Designing a nanobody against a Streptomyces XRE family regulator

The target is an XRE family transcriptional regulator of biofilm formation from Streptomyces, possibly a single domain of it.

Target sequence: MKTNGLLIRRKRVELGHGVNRFAALAGISGPALSRIETGKRQPRPETLKKITDALGCQIADVMPEEAA

Starting nanobody, numbered sequentially along the chain: QVQLVESGGGLVQAGGSLRLSCAASGSTSSIAIMGWYRQAPGKERELVAAIAVRSGNTYYADSVKGRFTISRDNAKNTVYLQMNSLKPEDTAVYYCAATEVSYKGPYWGQGTQVTVSS

The predicted pose of the binder on its target:
């Protein structure tokens, strides 16, 4: 199962918060969030839950979608 | 869709305390983060404190750490900013903000004036 880091970044930007502020609100480090957003790191389930809780969305919302 | 109403501002002497309240109403179930911003005359609006609705994690600007506390009453959809040890440089209009993923930019309240006299 593979998360879409660019979609996570898009949703964070839609909330209007920078990487370090959002990471603090999610309870993870800024470097960890940056690596996840750029696809350099896949979040473990606990980290993914922290991110989606701070985004206010479900895990499915940050997974790849197929184009129609 | 979301209305935010601030209260609790006013005039206070340096060293004093104020508690701001922000009540959220409307379609509030998808709000992810709530917070307080402030804007002094001639300055850009700046974030003061924020709280993640689901986890309760907080963020504070360095200028207010140790003096201000953000908290939330989940039952009332209300956030509070307890402001202690107030300084003249805390003088500003304080705005409540709420953000959700599907909405561009935050919802804003009308603002409440806080004036700290020396």
């Amino acid at each position: 199962m593979k998360t879409n880091g660019l979609l996570i970044r898009r949703k964070r930007v839609e909330l209007g918060h920078g990487v370090n502020r959002f990471a603090a609100l999610a309870g993870i480090s800024g470097p960890a969030l940056s690596r996840i957003e750029t696809g350099k790191r896949q979040p473990r389930p606990e980290t993914l839950k922290k991110i989606t809780d701070a985004l206010g969305c479900q895990i499915a919302d940050v997974m790849p979608e197929e184009a129609a | 869709q979301v209305q935010l109403v601030e209260s609790g501002g006013g005039l206070v002497q340096a060293g004093g305390s104020l508690r701001l309240s922000c009540a959220a109403s409307g379609s509030t179930s998808s709000i992810a983060i709530m917070g307080w911003y402030r804007q002094a005359p001639g300055k850009e609006r700046e974030l003061v404190a924020a709280i993640a609705v689901r986890s309760g994690n907080t963020y504070y600007a360095d200028s207010v750490k140790g003096r201000f506390t953000i908290s939330r009453d989940n039952a009332k959809n209300t956030v509070y900013l307890q402001m202690n040890s107030l300084k003249p440089e805390d003088t500003a209009v304080y705005y409540c903000a709420a953000t959700e993923v599907s909405y561009k930019g935050p919802y804003w309240g009308q603002g409440t004036q806080v004036t700290v006299s020396s």

All structures and effects on binding described here are computed estimates, and none has been tested by experiment.

Trial 1 makes the mutation I51L in CDR2. The variant looks like neither a better nor a worse binder in the predictions than the running best, which is still the starting design. Both side chains only graze target L25, so rearranging their branching probably changes little that the target encounters. The nanobody keeps I51.

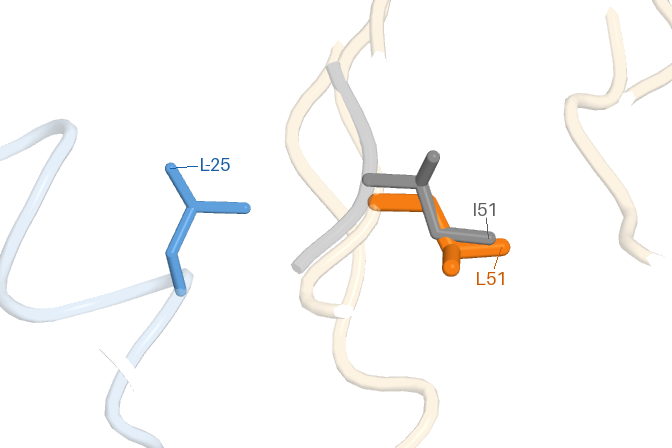
I51L beside target L25, with the old side chain in gray, the new one in orange and the target in blue. These views use one predicted model apiece and draw its polar contacts as dashes; the text goes by what most predictions agree on, which may be fewer bonds.

Trial 2 makes the same exchange in CDR1, I33L. Its likely effect is that binding gets much weaker. Binder I33 rests against target H17, F22 and L25, and with leucine in its place the complex cannot be modeled reliably. The two amino acids match in size and hydrophobicity, but isoleucine branches closer to the backbone, which suggests that shape matters here. I33 stays.

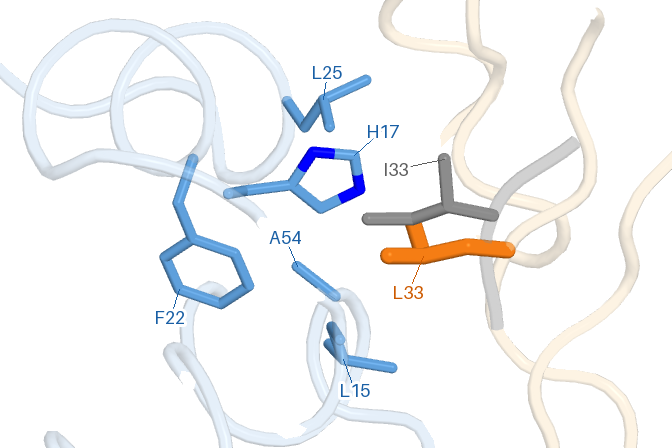
I33L with target L15, H17, F22, L25 and A54.

Trial 3 tests I33A/T99L. Relative to the running best, the pair is predicted to make the interaction with the target much weaker. Alanine removes most of the side chain that met target H17, F22 and L25, while leucine replaces a CDR3 threonine at the margin of target L15 and H17. No dependable binding arrangement emerges, and the blame cannot be divided between the mutations. Both are dropped.

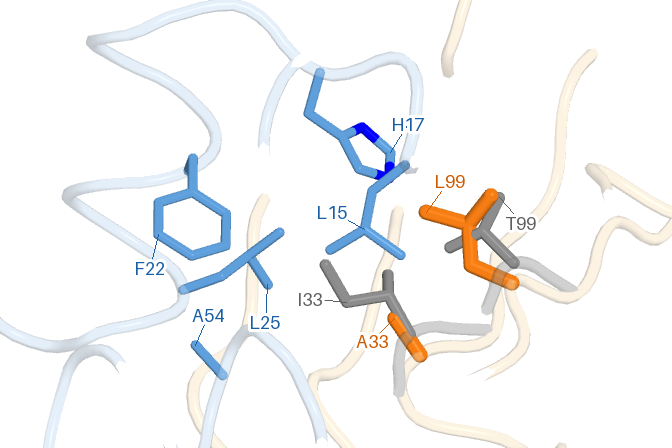
I33A/T99L laid onto the earlier design's pose, with target L15, H17, F22, L25 and A54.

Trial 4 tests I33Y. This variant looks like a worse binder than the running best in the calculations. A broad aromatic ring with a polar hydroxyl may fit poorly where isoleucine met target H17, F22 and L25, although the modeled complex is too uncertain to show this. The mutation is discarded.

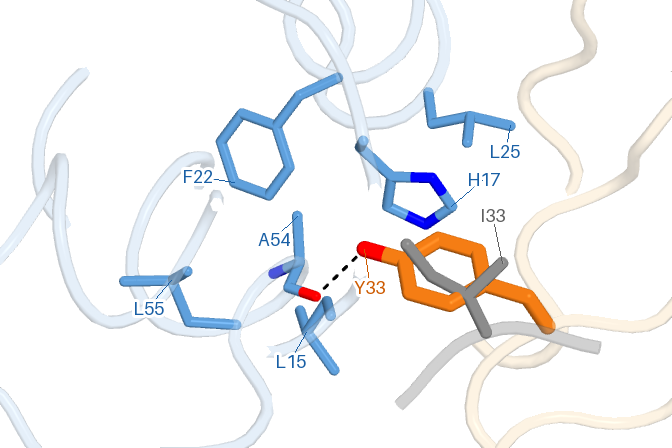
I33Y with target L15, H17, F22, L25, A54 and L55.

Trial 5 introduces Y103R in CDR3. The likely effect is that binding gets stronger. Tyrosine only brushes target E14, and arginine only brushes target L15, so the more informative changes lie elsewhere. Binder G105 forms a backbone-to-backbone hydrogen bond with target E14, binder V101 moves from target L15 and L55 to G56 and C57, and binder A32 leaves target L55. The benefit may come from a resettling of the loop, since arginine itself forms no salt bridge. This variant becomes the running best.

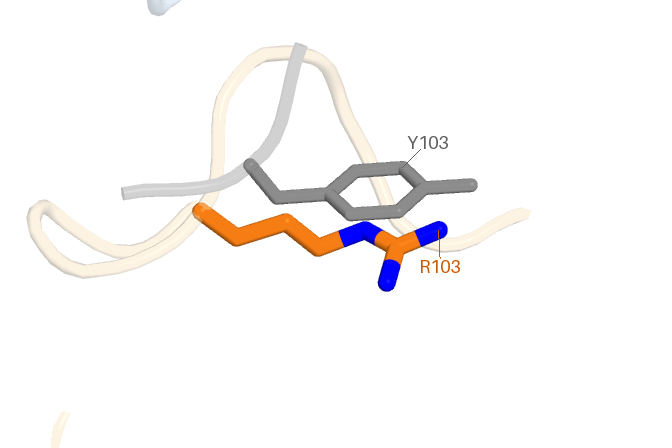
Y103R, with no target residue close enough to be drawn.

Trial 6 tests Y59M in CDR2. Relative to the running best, it is expected to make the interaction much weaker. Binder Y59 lies against R21 and L25 on a target helix, where a flat ring can cover both the arginine's hydrocarbon stem and the leucine. Flexible methionine probably cannot supply the same surface, and the variant has no trustworthy modeled position on the target. Y59 is retained.

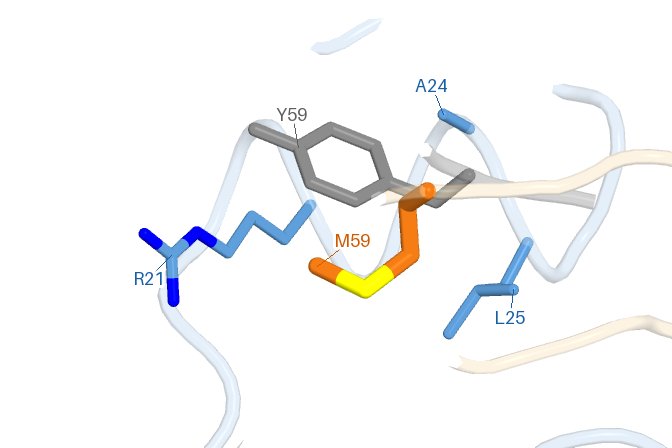
Y59M with target R21, A24 and L25.

Trial 7 tests I33M. In the predictions, this variant looks like a much worse binder than the running best. Methionine preserves the contacts with target H17, F22 and L25 and also reaches A54. Binder S55 gains a hydrogen bond to the target L25 backbone, but binder V101 trades target C57 for L55, and the bond between binder G105 and target E14 disappears. The longer chain may displace the rest of the interface, so touching more residues need not mean fitting better. I33 stays.

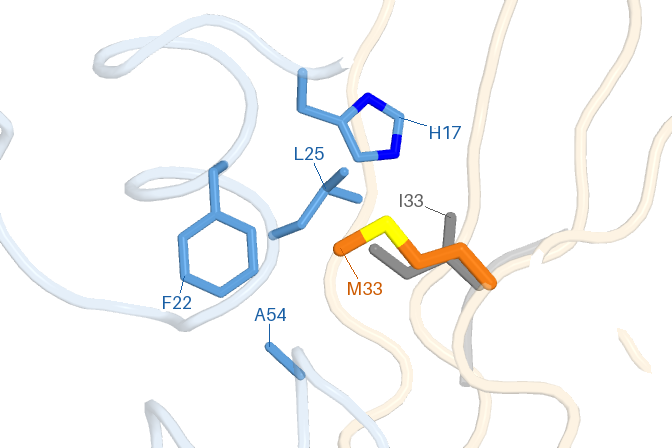
I33M with target H17, F22, L25 and A54.

Trial 8 introduces V101P in CDR3. The likely effect is that binding gets neither stronger nor weaker. Valine contacts target K11, G56 and C57, whereas proline keeps only G56. Those lost contacts may be worth little, or proline's rigidity may compensate for them. With no advantage to carry forward, V101 remains.

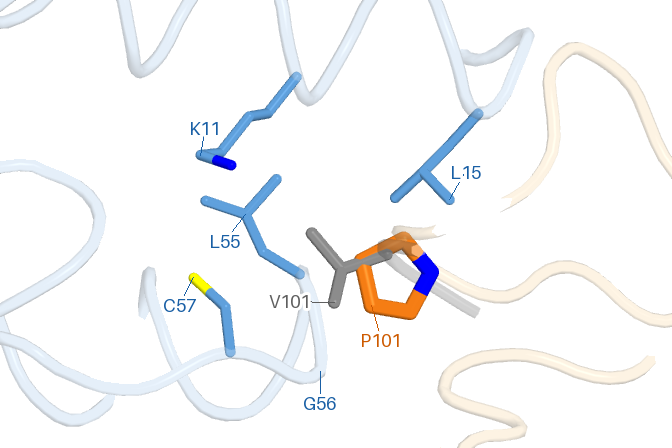
V101P with target K11, L15, L55, G56 and C57.

Trial 9 tests T58N in CDR2. Relative to the running best, the predicted interaction is about as strong as before. Threonine and asparagine are both small and polar, and each makes only glancing contact with target A24 and L25. The running best is unchanged.

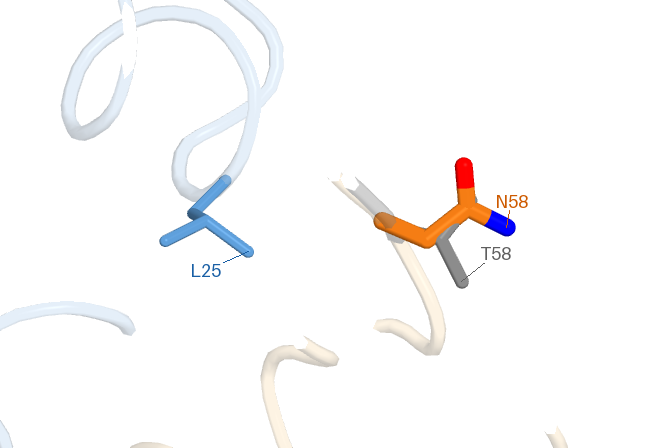
T58N beside target L25.

Trial 10 combines N57D/V101I. The variant looks like a much worse binder in the modeling. Binder N57 in CDR2 lies against target L25 and hydrogen bonds to its backbone. Aspartate adds a negative charge and lacks the amide that can donate such a bond, while isoleucine adds bulk near target K11, G56 and C57. Either could be responsible, and the complex is too poorly defined to distinguish them. Neither is kept.

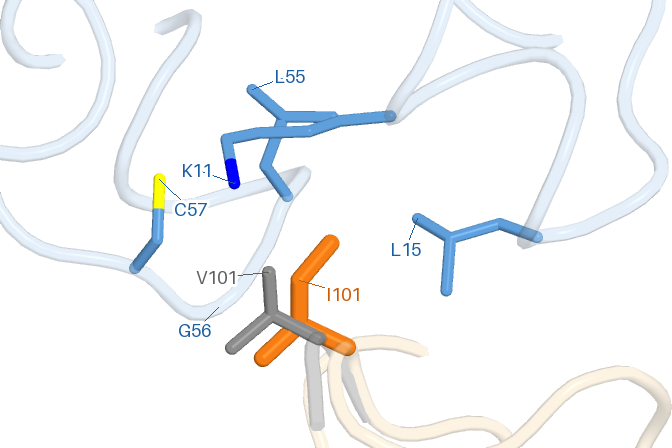
V101I, from the N57D/V101I pair, with target K11, L15, L55, G56 and C57.

Trial 11 tests T58Y. The likely effect is that binding stays about the same. Even this large ring merely skims target A24 and L25. Together with T58N, the result suggests that the side chain at 58 lies largely outside the interface. T58 stays.

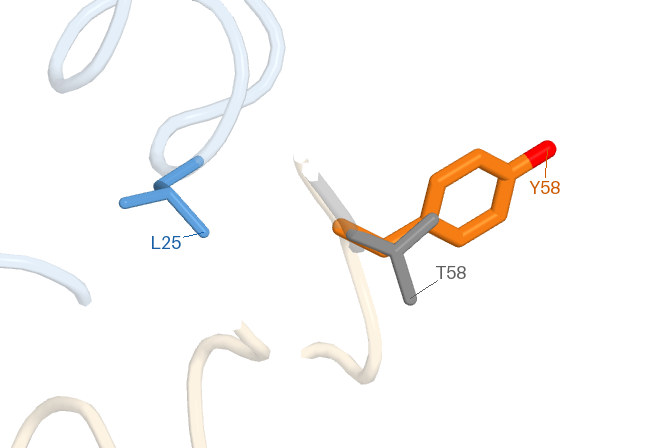
T58Y beside target L25.

Trial 12 combines A52T/T99E. Relative to the running best, the pair is predicted to make the interaction stronger. In CDR2, threonine keeps alanine's contact with target L25 and extends to A54. In CDR3, the longer glutamate turns a marginal approach to target H17 into close contact and a hydrogen bond, a natural pairing for a carboxylate and a histidine. Binder R54 also gains hydrogen bonds to the backbone of target G56 and C57, while binder I33 eases away from target H17, F22 and L25. The credit cannot be assigned to either mutation alone, and both enter the running best.

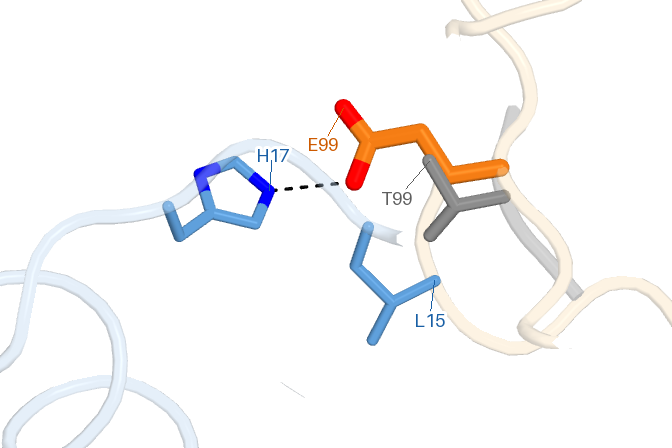
T99E, from the A52T/T99E pair, with target L15 and H17.

Trial 13 tests I33P. The variant looks like a much worse binder than the running best in the predictions. Although I33 now touches the target only lightly, proline settles against target L25 and A54, and binder S55 meets target D53. Meanwhile, binder R54 loses its hold on target G56, and binder N57 its close contact with target L25. Given the other substitutions at 33, isoleucine's particular shape may help to position the surrounding loops. It is retained.

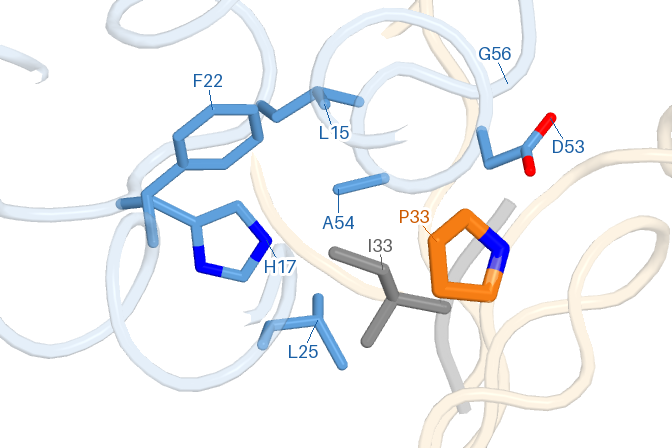
I33P with target L15, H17, F22, L25, D53, A54 and G56.

Trial 14 introduces E100I in CDR3. The likely effect is that binding gets stronger. Glutamate grazes target L15, and isoleucine is only lightly in touch with E14 and L15. Nearby, binder A32 regains target L55 and binder V101 gains target E14. Removing a negative charge near an acidic residue and a leucine plausibly lets the loop sit more comfortably. The mutation joins the running best.

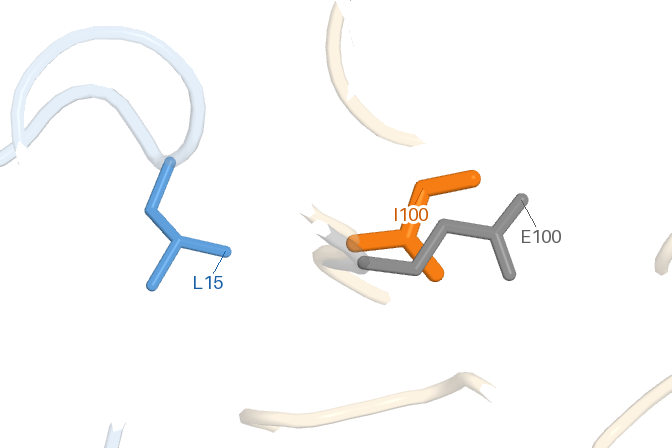
E100I beside target L15.

Trial 15 tests R103S. Relative to the running best, it is expected to make the interaction neither stronger nor weaker. Arginine just reaches target E14, serine makes no consistent contact, and binder R54 loses some contact with target C57. A positive charge at 103 therefore seems dispensable, and the earlier gain may owe more to removing tyrosine than to adding arginine. R103 stays.

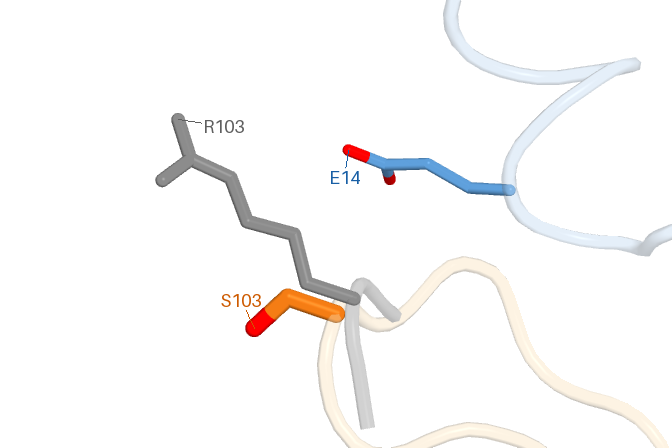
R103S beside target E14.

Trial 16 combines A32L/I100D. This variant looks like a much worse binder in the calculations. In CDR1, the larger leucine meets target G56 where alanine met L55, while aspartate returns a negative charge to the edge of target L15. Binder T52 loses target A54, and binder R54 loses target G56. Binder R103 gains contact with target L15 and a hydrogen bond to the L55 backbone, but approaches the similarly charged target K11. Crowding at 32, charge at 100 or both could explain the result. Neither mutation is kept.

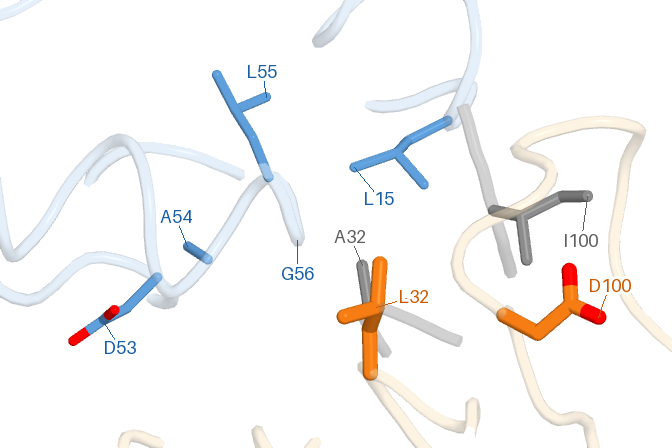
A32L/I100D with target L15, D53, A54, L55 and G56.

Trial 17 tests R54K in CDR2. The likely effect is that binding gets weaker. Arginine forms a salt bridge with target D53 and hydrogen bonds to the backbone of G56 and C57 in the adjoining loop. Lysine still touches D53 but loses those bonds. Charge alone appears insufficient, probably because arginine's broad guanidinium group can serve several partners at once. R54 remains.

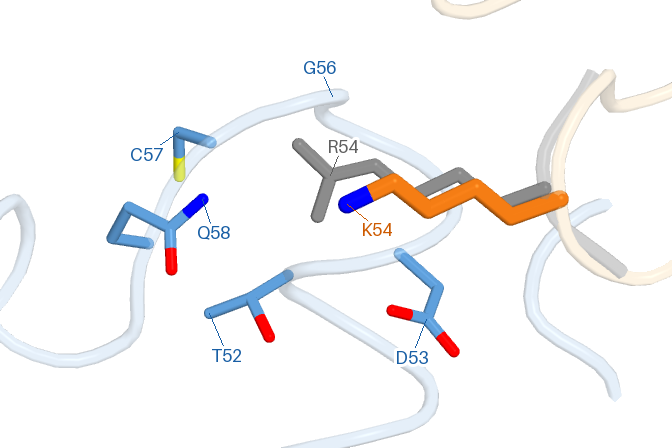
R54K with target T52, D53, G56, C57 and Q58.

Trial 18 tests E99L. Relative to the running best, it is predicted to make the interaction much weaker. Leucine still lies against target H17 but cannot hydrogen bond to it. This points to the polar pairing as the valuable part of the contact, and E99 is retained.

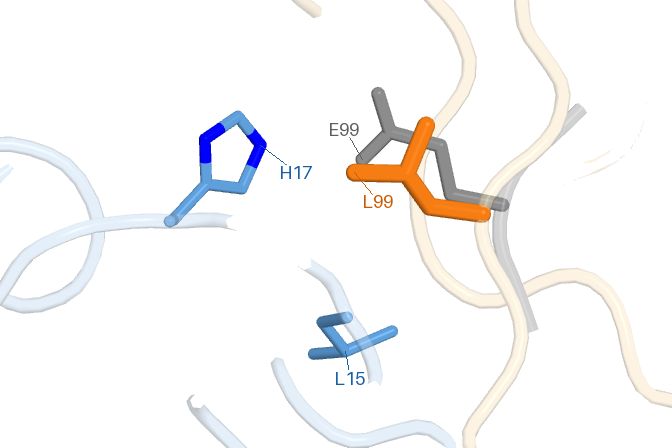
E99L with target L15 and H17.

The best design overall is the one reached in trial 14, which carries A52T/T99E/E100I/Y103R. It is predicted to bind much better than the starting nanobody, and its interface is modeled with confidence.

Final sequence: QVQLVESGGGLVQAGGSLRLSCAASGSTSSIAIMGWYRQAPGKERELVAAITVRSGNTYYADSVKGRFTISRDNAKNTVYLQMNSLKPEDTAVYYCAAEIVSRKGPYWGQGTQVTVSS

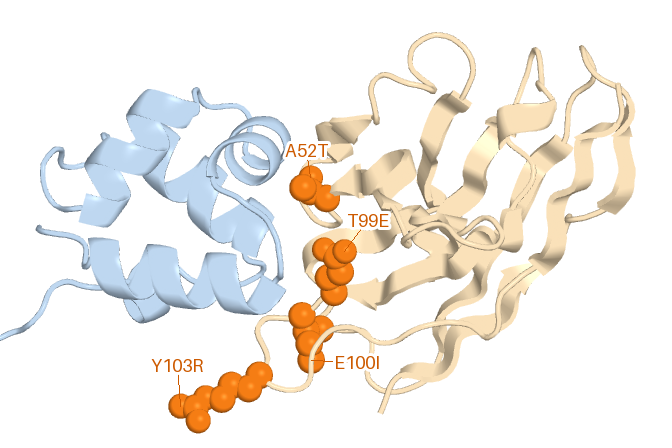
The final complex, with the target in pale blue, the nanobody in pale orange and the side chains that differ from the start as orange spheres.

Against this target, the predictions favor a binder that covers the helical surface around R21 and L25 and makes precise polar contacts with the loops. On the binder, aromatic Y59 covers target R21 and L25, framework L47 also meets R21, small T52 spans target L25 and A54, and neutral N57 bonds to the target L25 backbone. Arginine at 54 engages target D53, G56 and C57, and glutamate at 99 pairs with target H17. Small A32 meets target L55, while V101 lies against target K11, E14 and L15.

The predictions also favor isoleucine at 33 over every alternative tried, and a hydrophobic residue over an acidic one at 100. They disfavor methionine at 59, lysine at 54 and leucine at 99, as well as the pairs N57D/V101I and A32L/I100D. Positions 51 and 58 tolerate the changes tried, as do 101 with proline and 103 with serine, but none of these offers a predicted gain.